User: What surface does this nanobody cover on its target, an isochorismatase family protein from Kurthia?

The target sequence, possibly a single domain: MNTILVIIDVQQKIMDVMYDTERSMNKMVQLIQGAKVVEWPIFLFEQYPKGLGPTAKEIQQLLPNIQPIAKTTFSAFENEEFKQTLRTFKQKPQIILCGIETHICVYQTAIQLLEAGYDVWCIAEATSARTSESQNIGLALIQQAGGKIANNELVLFNALKDAKHSKFKEISQLIK

The starting nanobody: EVQLVESGGGLVQAGGSLRLSCVASGISISGDIMAWYRQPPGNERDWVATIYKDDINYADSVKGRFTVSRDNAKNTLYLQMNSLEPEDTATYYCWDVQIKIWGQGTLVTVSS

Co-folded model of the target and the binder:
Amino acid sequence: MNTILVIIDVQQKIMDVMYDTERSMNKMVQLIQGAKVVEWPIFLFEQYPKGLGPTAKEIQQLLPNIQPIAKTTFSAFENEEFKQTLRTFKQKPQIILCGIETHICVYQTAIQLLEAGYDVWCIAEATSARTSESQNIGLALIQQAGGKIANNELVLFNALKDAKHSKFKEISQLIK
Amino acid sequence: EVQLVESGGGLVQAGGSLRLSCVASGISISGDIMAWYRQPPGNERDWVATIYKDDINYADSVKGRFTVSRDNAKNTLYLQMNSLEPEDTATYYCWDVQIKIWGQGTLVTVSS
């Protein structure tokens, strides 16, 4: 099964007002590092970057060749370039979803992907909102809609499937 | 410097075959979503095929005649074109979807 990582709006100005940002940033970084090891394609979105500024440096440094997709819609699935890319796949990929805010852009993106028939896995520890309550509401509604709520270790070990996998040591060290 | 360079284009008679190559440098394309597009003279670029690991999908107009493959050791994407028709005349481009870069293209001319 083919997997892609979709990162929603992890811009510094937005992150500065999220709850528990140090922990969530660390988990987003860990997820991206794992995705690079298991060679998942990565899509990076930015909400209105002319006004809200660029993606946080910690993430930019991990993704030097990735061109962000700018959007003004809350759902990333409204982006026609992204939607067309997804349509060129023969089989729908599994979508690993992270970013901010859990109950706004992440939520609306997850719902539209689920409605379009994608297998969506939202990485709870790699999302955030201005309050923990808003994060929990967003995650609950994504789960109710058929999304899977996961963490980094879960999805990365699902990608490995076997301790004999050539990337097992790398992923294990990353998760420790 | 990140580059995609296509080659293998040329003039071929209808019914013939060509194999196009797209060599990547400055990045690894292993695990990337890669695509072939073509631009007929005076027209927009048309999607030809997309490859993501073992998932390969083709436009209806080329299905059964074209085959995409990837050699990760050579960092190269291939397009094998068989049973070519004059309508296949176009400049062919490879595209890395995540990085949003195009190659410079290679011209294929299919004569009747």
């Amino acid at each position: 099964m083919n997997t892609i990582l979709v990162i929603i709006d992890v811009q510094q100005k937005i992150m500065d007002v999220m709850y528990d940002t140090e922990r969530s940033m660390n988990k987003m970084v860990q997820l991206i590092q794992g995705a690079k090891v298991v060679e998942w394609p990565i899509f990076l979105f930015e909400q209105y970057p002319k006004g809200l500024g660029p993606t946080a440096k910690e993430i930019q440094q991990l993704l030097p060749n990735i061109q962000p997709i700018a959007k003004t819609t809350f759902s990333a699935f409204e982006n026609e370039e992204f939607k067309q890319t997804l349509r060129t796949f023969k089989q729908k990929p599994q979508i690993i979803l992270c970013g901010i805010e859990t109950h706004i852009c992440v939520y609306q993106t997850a719902i539209q992907l689920l409605e379009a028939g994608y297998d969506v896995w939202c990485i709870a520890e790699a999302t955030s909102a201005r309050t923990s309550e808003s994060q929990n509401i967003g995650l609950a509604l994504i789960q109710q809609a058929g999304g899977k709520i996961a963490n980094n270790e879960l999805v990365l070990f699902n990608a490995l499937k076997d301790a004999k996998h050539s990337k097992f040591k790398e992923i294990s060290q990353l998760i420790k | 410097e990140v580059q995609l360079v296509e080659s293998g284009g040329g003039l071929v008679q209808a019914g013939g075959s060509l194999r196009l190559s797209c060599v990547a440098s400055g990045i690894s394309i292993s695990g990337d979503i890669m695509a072939w597009y073509r631009q007929p003279p005076g027209n927009e670029r048309d999607w030809v095929a997309t490859i993501y690991k073992d998932d390969i999908n083709y436009a209806d107009s080329v299905k059964g005649r074209f085959t995409v493959s990837r050699d990760n050791a050579k960092n190269t994407l291939y397009l094998q074109m068989n049973s070519l028709e004059p309508e296949d005349t176009a400049t062919y481009y490879c595209w890395d979807v995540q990085i949003k870069i195009w190659g410079q293209g290679t011209l294929v001319t299919v004569s009747s």

Model: It covers a hydrophobic patch formed by target I4, P41, F43 and F89, with a polar rim that includes N2, E39, N65, Q67, E81, T88 and K90. The nanobody's CDR2 lies across the patch and the target's T88 to Q91 stretch, CDR1 reaches from the patch toward E39, and CDR3 extends to N65, Q67 and E81. Numbering is sequential along each chain, with no antibody scheme. All structures and effects on binding here are computed rather than measured.

User: The first step is Y52W+K53G, in CDR2. How does it fare?

Model: The calculation favors it, so it becomes the parent, the design that further edits build on. Binder Y52 rests against target N2, I4, P41 and F89 and hydrogen bonds to the T3 backbone. W52 gives up that bond but extends the packing to T3 and P93, while G53 drops a lysine that only grazes the target. The larger ring plausibly covers the patch better, though either edit could contribute.

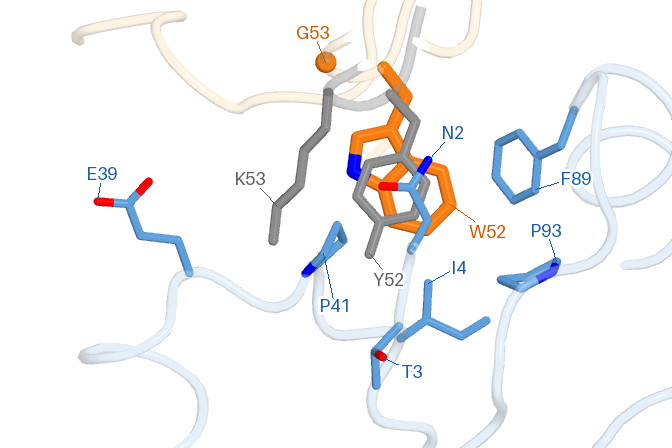
Y52W+K53G near target I4, P41, F89 and P93, with old side chains gray, new ones orange and target residues blue. Dashes in these pictures mark polar contacts in a single prediction; the text counts only contacts that most of the models share.

User: What about I27T+W52Y+D55F?

Model: It is strongly disfavored, and the parent stays. In CDR1, T27 gains a hydrogen bond to target N65, but the restored tyrosine packs only against N2 and P41. F55 leans on target N2 and lacks the aspartate's hydrogen bonds to the K90 and Q91 backbone. The CDR2 losses probably outweigh the new bond.

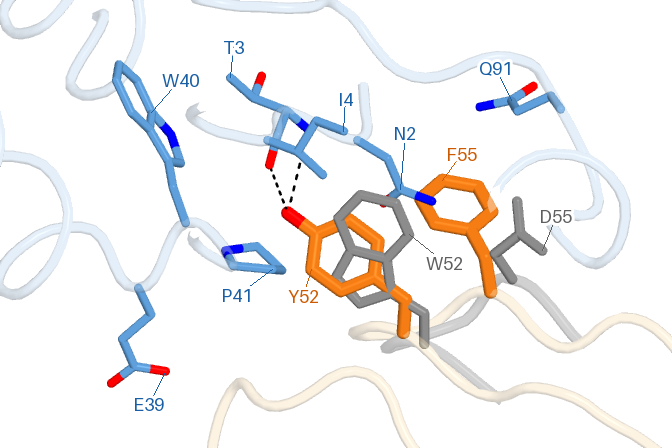
W52Y+D55F beside target N2, T3, I4, P41 and Q91.

User: And I56D+N57Q+K100P?

Model: The calculation disfavors this heavily. No reliable complex is predicted, so only the parent offers clues. There, binder I56 brushes target K90, N57 hydrogen bonds to the T88 backbone, and K100 in CDR3 forms a salt bridge with E81. Glutamine may be too long for that backbone bond, and proline cannot replace the charge.

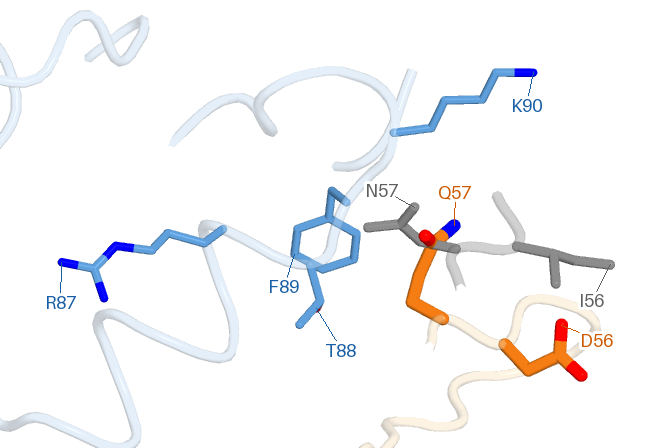
I56D+N57Q with target R87, T88, F89 and K90.

User: What does W52E+I99N do?

Model: It is also strongly disfavored, with no dependable placement on the target. Glutamate would put a charge where the binder's tryptophan covers hydrophobic side chains, which is probably costly. The CDR3 edit also replaces the isoleucine resting on target N65, so the blame cannot be divided.

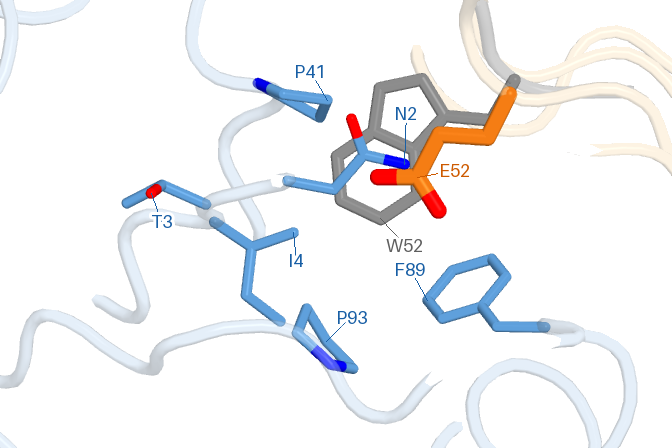
W52E laid onto the parent's pose, among target I4, P41, F89 and P93.

User: How does W52L+N57Y+I99T compare with the parent?

Model: It is disfavored by a wide margin, and its contacts cannot be predicted with confidence. Leucine is hydrophobic but offers less surface than tryptophan. Tyrosine may crowd the spot where binder N57 meets target T88, F89 and K90, and threonine shortens the side chain beside target N65.

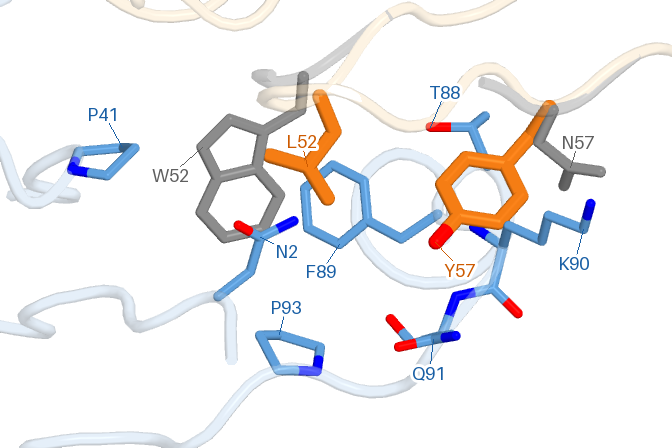
W52L+N57Y overlaid on the parent's pose, near target P41, T88, F89 and K90.

User: What happens with D55N+Q98N?

Model: This step is favored and becomes the parent. Binder N55 keeps the hydrogen bonds to the target's K90 and Q91 backbone, adds one to N2, and now packs against N2, F89 and Q91 as well as K90. An amide both donates and accepts hydrogen bonds, which may suit this site better than a carboxylate. In CDR3, N98 touches target P41 just as Q98 does. The visible gain is therefore at 55, although neither edit is tested alone.

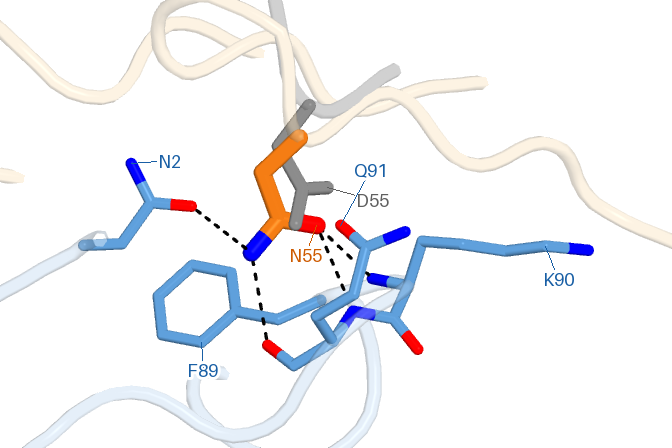
D55N among target N2, F89, K90 and Q91.

User: Where does S30N+W52Q land?

Model: The calculation strongly disfavors it. Binder position 30 loses only a faint contact with target E39, but Q52 retains just N2 and F89 from the tryptophan's footprint. Binder T50 and N55 also slip off target F89, suggesting that the large ring helps seat its neighbors.

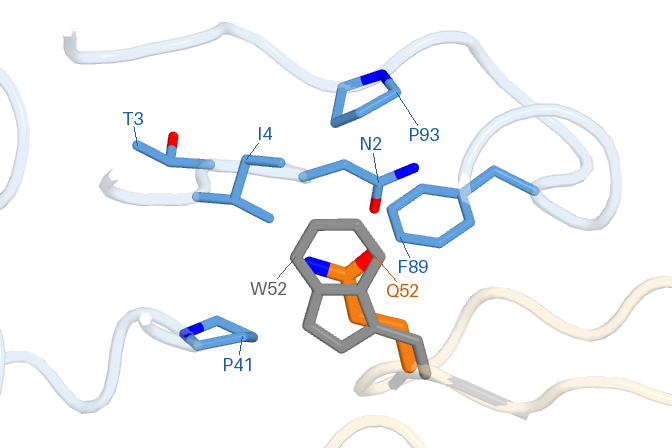
W52Q against target N2, I4, P41, F89 and P93.

User: And the step T50I+K100I?

Model: It is heavily disfavored and yields no trustworthy bound structure. In the parent, binder T50 hydrogen bonds to target T88, while K100 lies along Q67 and I69 and pairs with E81. Isoleucine can supply neither polar interaction, which may explain the result.

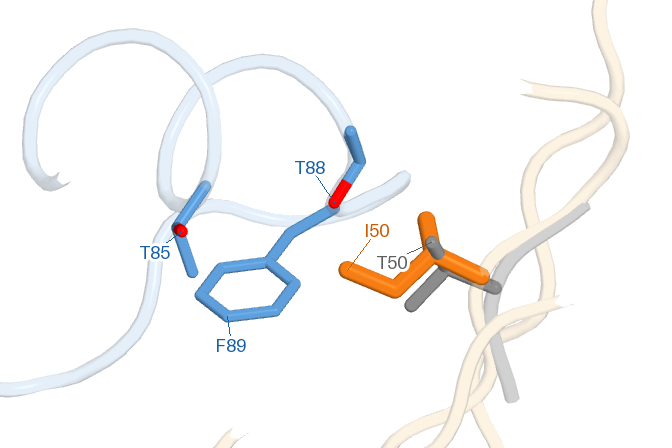
T50I placed on the parent's pose, by target T85, T88 and F89.

User: What comes of N55E+I99P?

Model: This pair is strongly disfavored. Binder E55 still hydrogen bonds to target N2 and the K90 backbone, but loses the Q91 bond and the asparagine's packing. P99 stays against target N65, while binder N98 shifts from P41 to I66. Glutamate may fit poorly because of its length and charge, and proline may reshape CDR3.

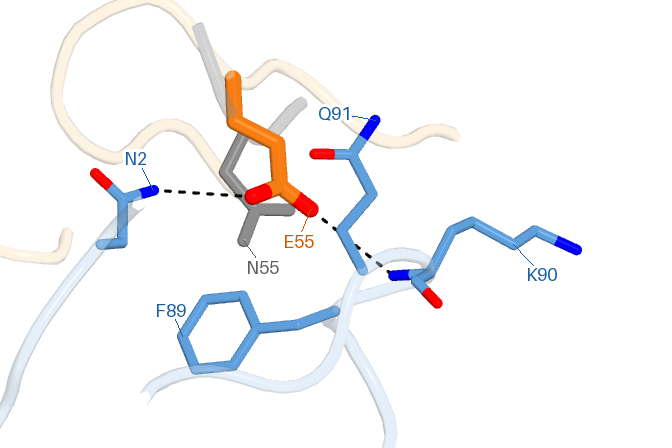
N55E next to target N2, F89, K90 and Q91.

User: How about I27D+N55H+N98Y?

Model: The calculation disfavors it, though less severely. Binder position 27 skims target N65 before and after. Y98 leaves target P41 for I66 and makes hydrogen bonds to the I42 and Q67 backbone. However, H55 trades the asparagine's whole network for target M1, and binder I33 and T50 lose F89. The new CDR3 contacts apparently do not make up for these losses.

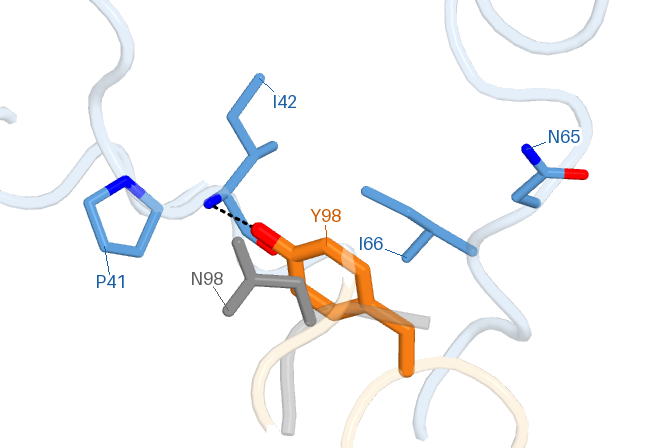
N98Y with target P41, I42, N65 and I66.

User: What is the result for W52S+I99Y?

Model: It is disfavored by a large margin. Binder S52 hydrogen bonds to target N2 and touches F89, but no longer reaches T3, I4, P41 or P93. Y99 meets target N65 as isoleucine does, and binder S30 gains a hydrogen bond to E39. Added polar bonds seem a poor exchange for covering the patch.

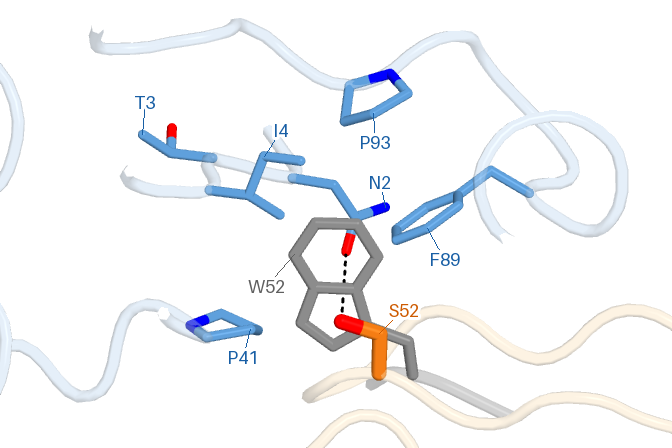
W52S facing target N2, I4, P41, F89 and P93.

User: And S30T+D54Y+N57D?

Model: The calculation strongly disfavors it and settles on no reliable arrangement. Binder S30 and D54 are marginal contacts in the parent, whereas N57 bonds to the target's T88 backbone. If that bond needs the amide as a donor, aspartate cannot make it, but the other edits may matter too.

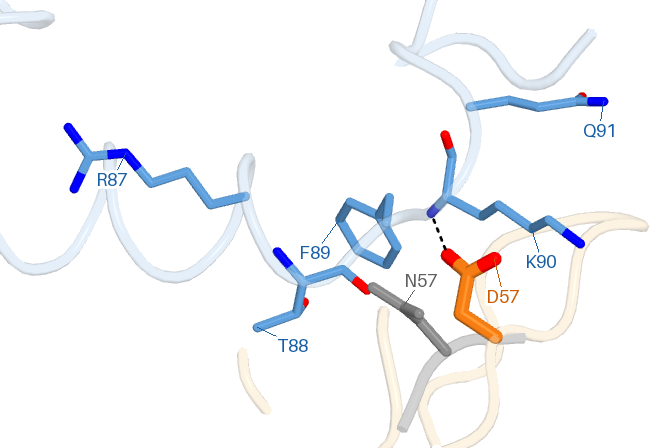
N57D alongside target T88, F89, K90 and Q91.

User: What does S30R+G31L+K100R give?

Model: It is favored, and all three edits pass into the parent. In CDR1, serine and glycine hardly reach the target, whereas R30 forms a salt bridge with E39 and L31 packs against it. In CDR3, R100 keeps the lysine's salt bridge to target E81 and its packing on Q67 and I69, and adds hydrogen bonds to the Q67 and P68 backbone, as arginine's broad, donor-rich tip allows. Binder N55 stops packing on target Q91, and N98 leaves P41. The gains at the rim seem to outweigh this, though no single edit can take the credit.

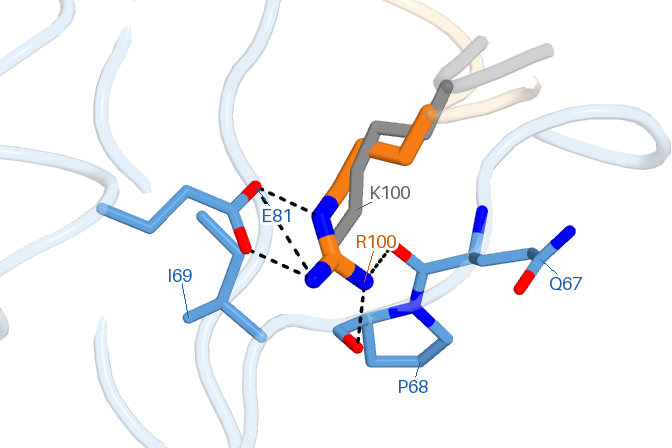
K100R with target Q67, P68, I69 and E81.

User: How does W52G+I99S fare?

Model: It is heavily disfavored. With no side chain, binder G52 only grazes target M1, and S99 makes just faint contact with N65 and Q67. Binder T50 loses target F89, and N55 loses its bonds to N2 and Q91, again suggesting that CDR2 depends on the ring.

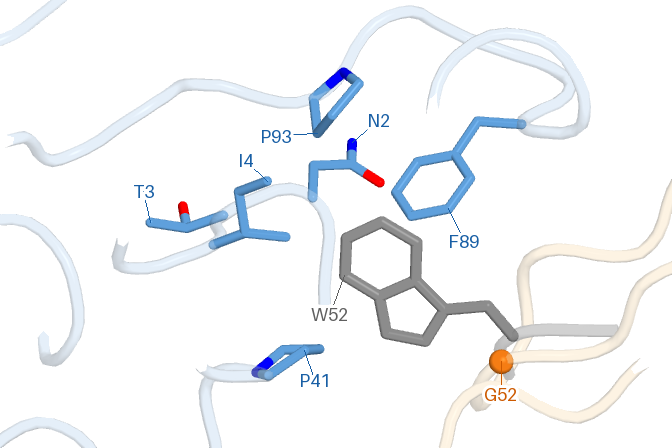
W52G over target N2, I4, P41, F89 and P93.

User: What about T50K+R100S?

Model: The calculation strongly disfavors it, leaving the bound position uncertain. Lysine is probably too long for the place where binder T50 meets target T88 and F89, and serine has neither the reach nor the charge to pair with target E81.

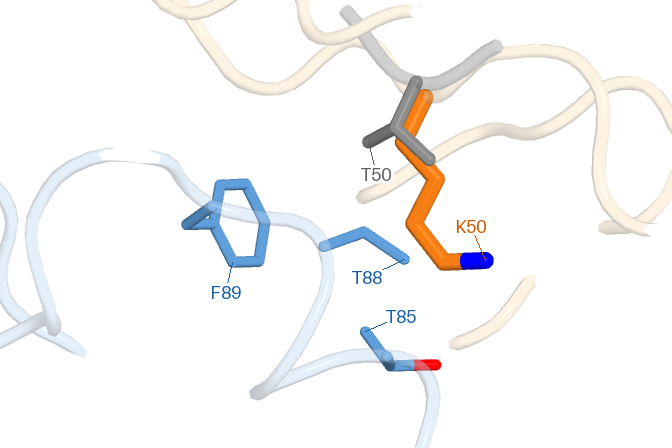
T50K superimposed on the parent's pose, near target T85, T88 and F89.

User: Which design is best overall?

Model: The one carrying Y52W+K53G, D55N+Q98N and S30R+G31L+K100R. It is strongly favored over the start, and its interface is predicted with confidence.

Its sequence: EVQLVESGGGLVQAGGSLRLSCVASGISIRLDIMAWYRQPPGNERDWVATIWGDNINYADSVKGRFTVSRDNAKNTLYLQMNSLEPEDTATYYCWDVNIRIWGQGTLVTVSS

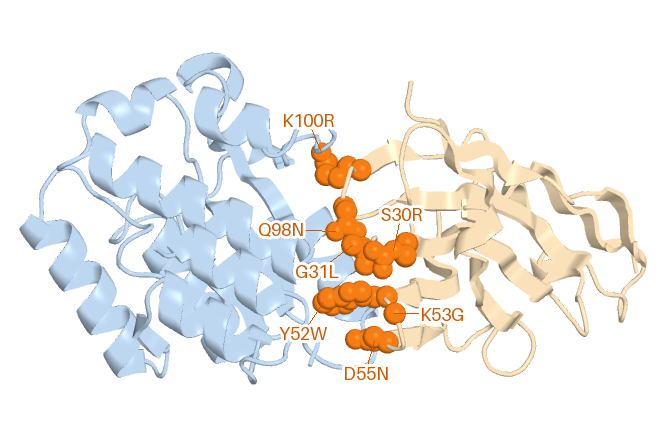
The whole final complex, with the target pale blue, the binder pale orange and side chains that differ from the start as orange spheres.

User: So what does this target want from a binder?

Model: The predictions favor a large aromatic side chain, tryptophan, at binder position 52, covering target I4, P41, F89 and P93, with binder I33 and V97 against nearby F43. Around it they favor short, neutral hydrogen bonders: binder T50 for target T88, N55 for N2 and the K90 and Q91 backbone, and N57 for the T88 backbone. At the rim, they favor arginines at binder 30 and 100, facing target E39 and E81, with L31 also against E39.

They argue against shrinking or charging binder position 52, placing bulky or charged residues at 50, 55 or 57, and removing the positive charge at 100. Every replacement of binder I99 accompanies a disruptive CDR2 edit, so its own preference remains open. Because all steps combine edits, each of these preferences is an inference from the predicted pattern.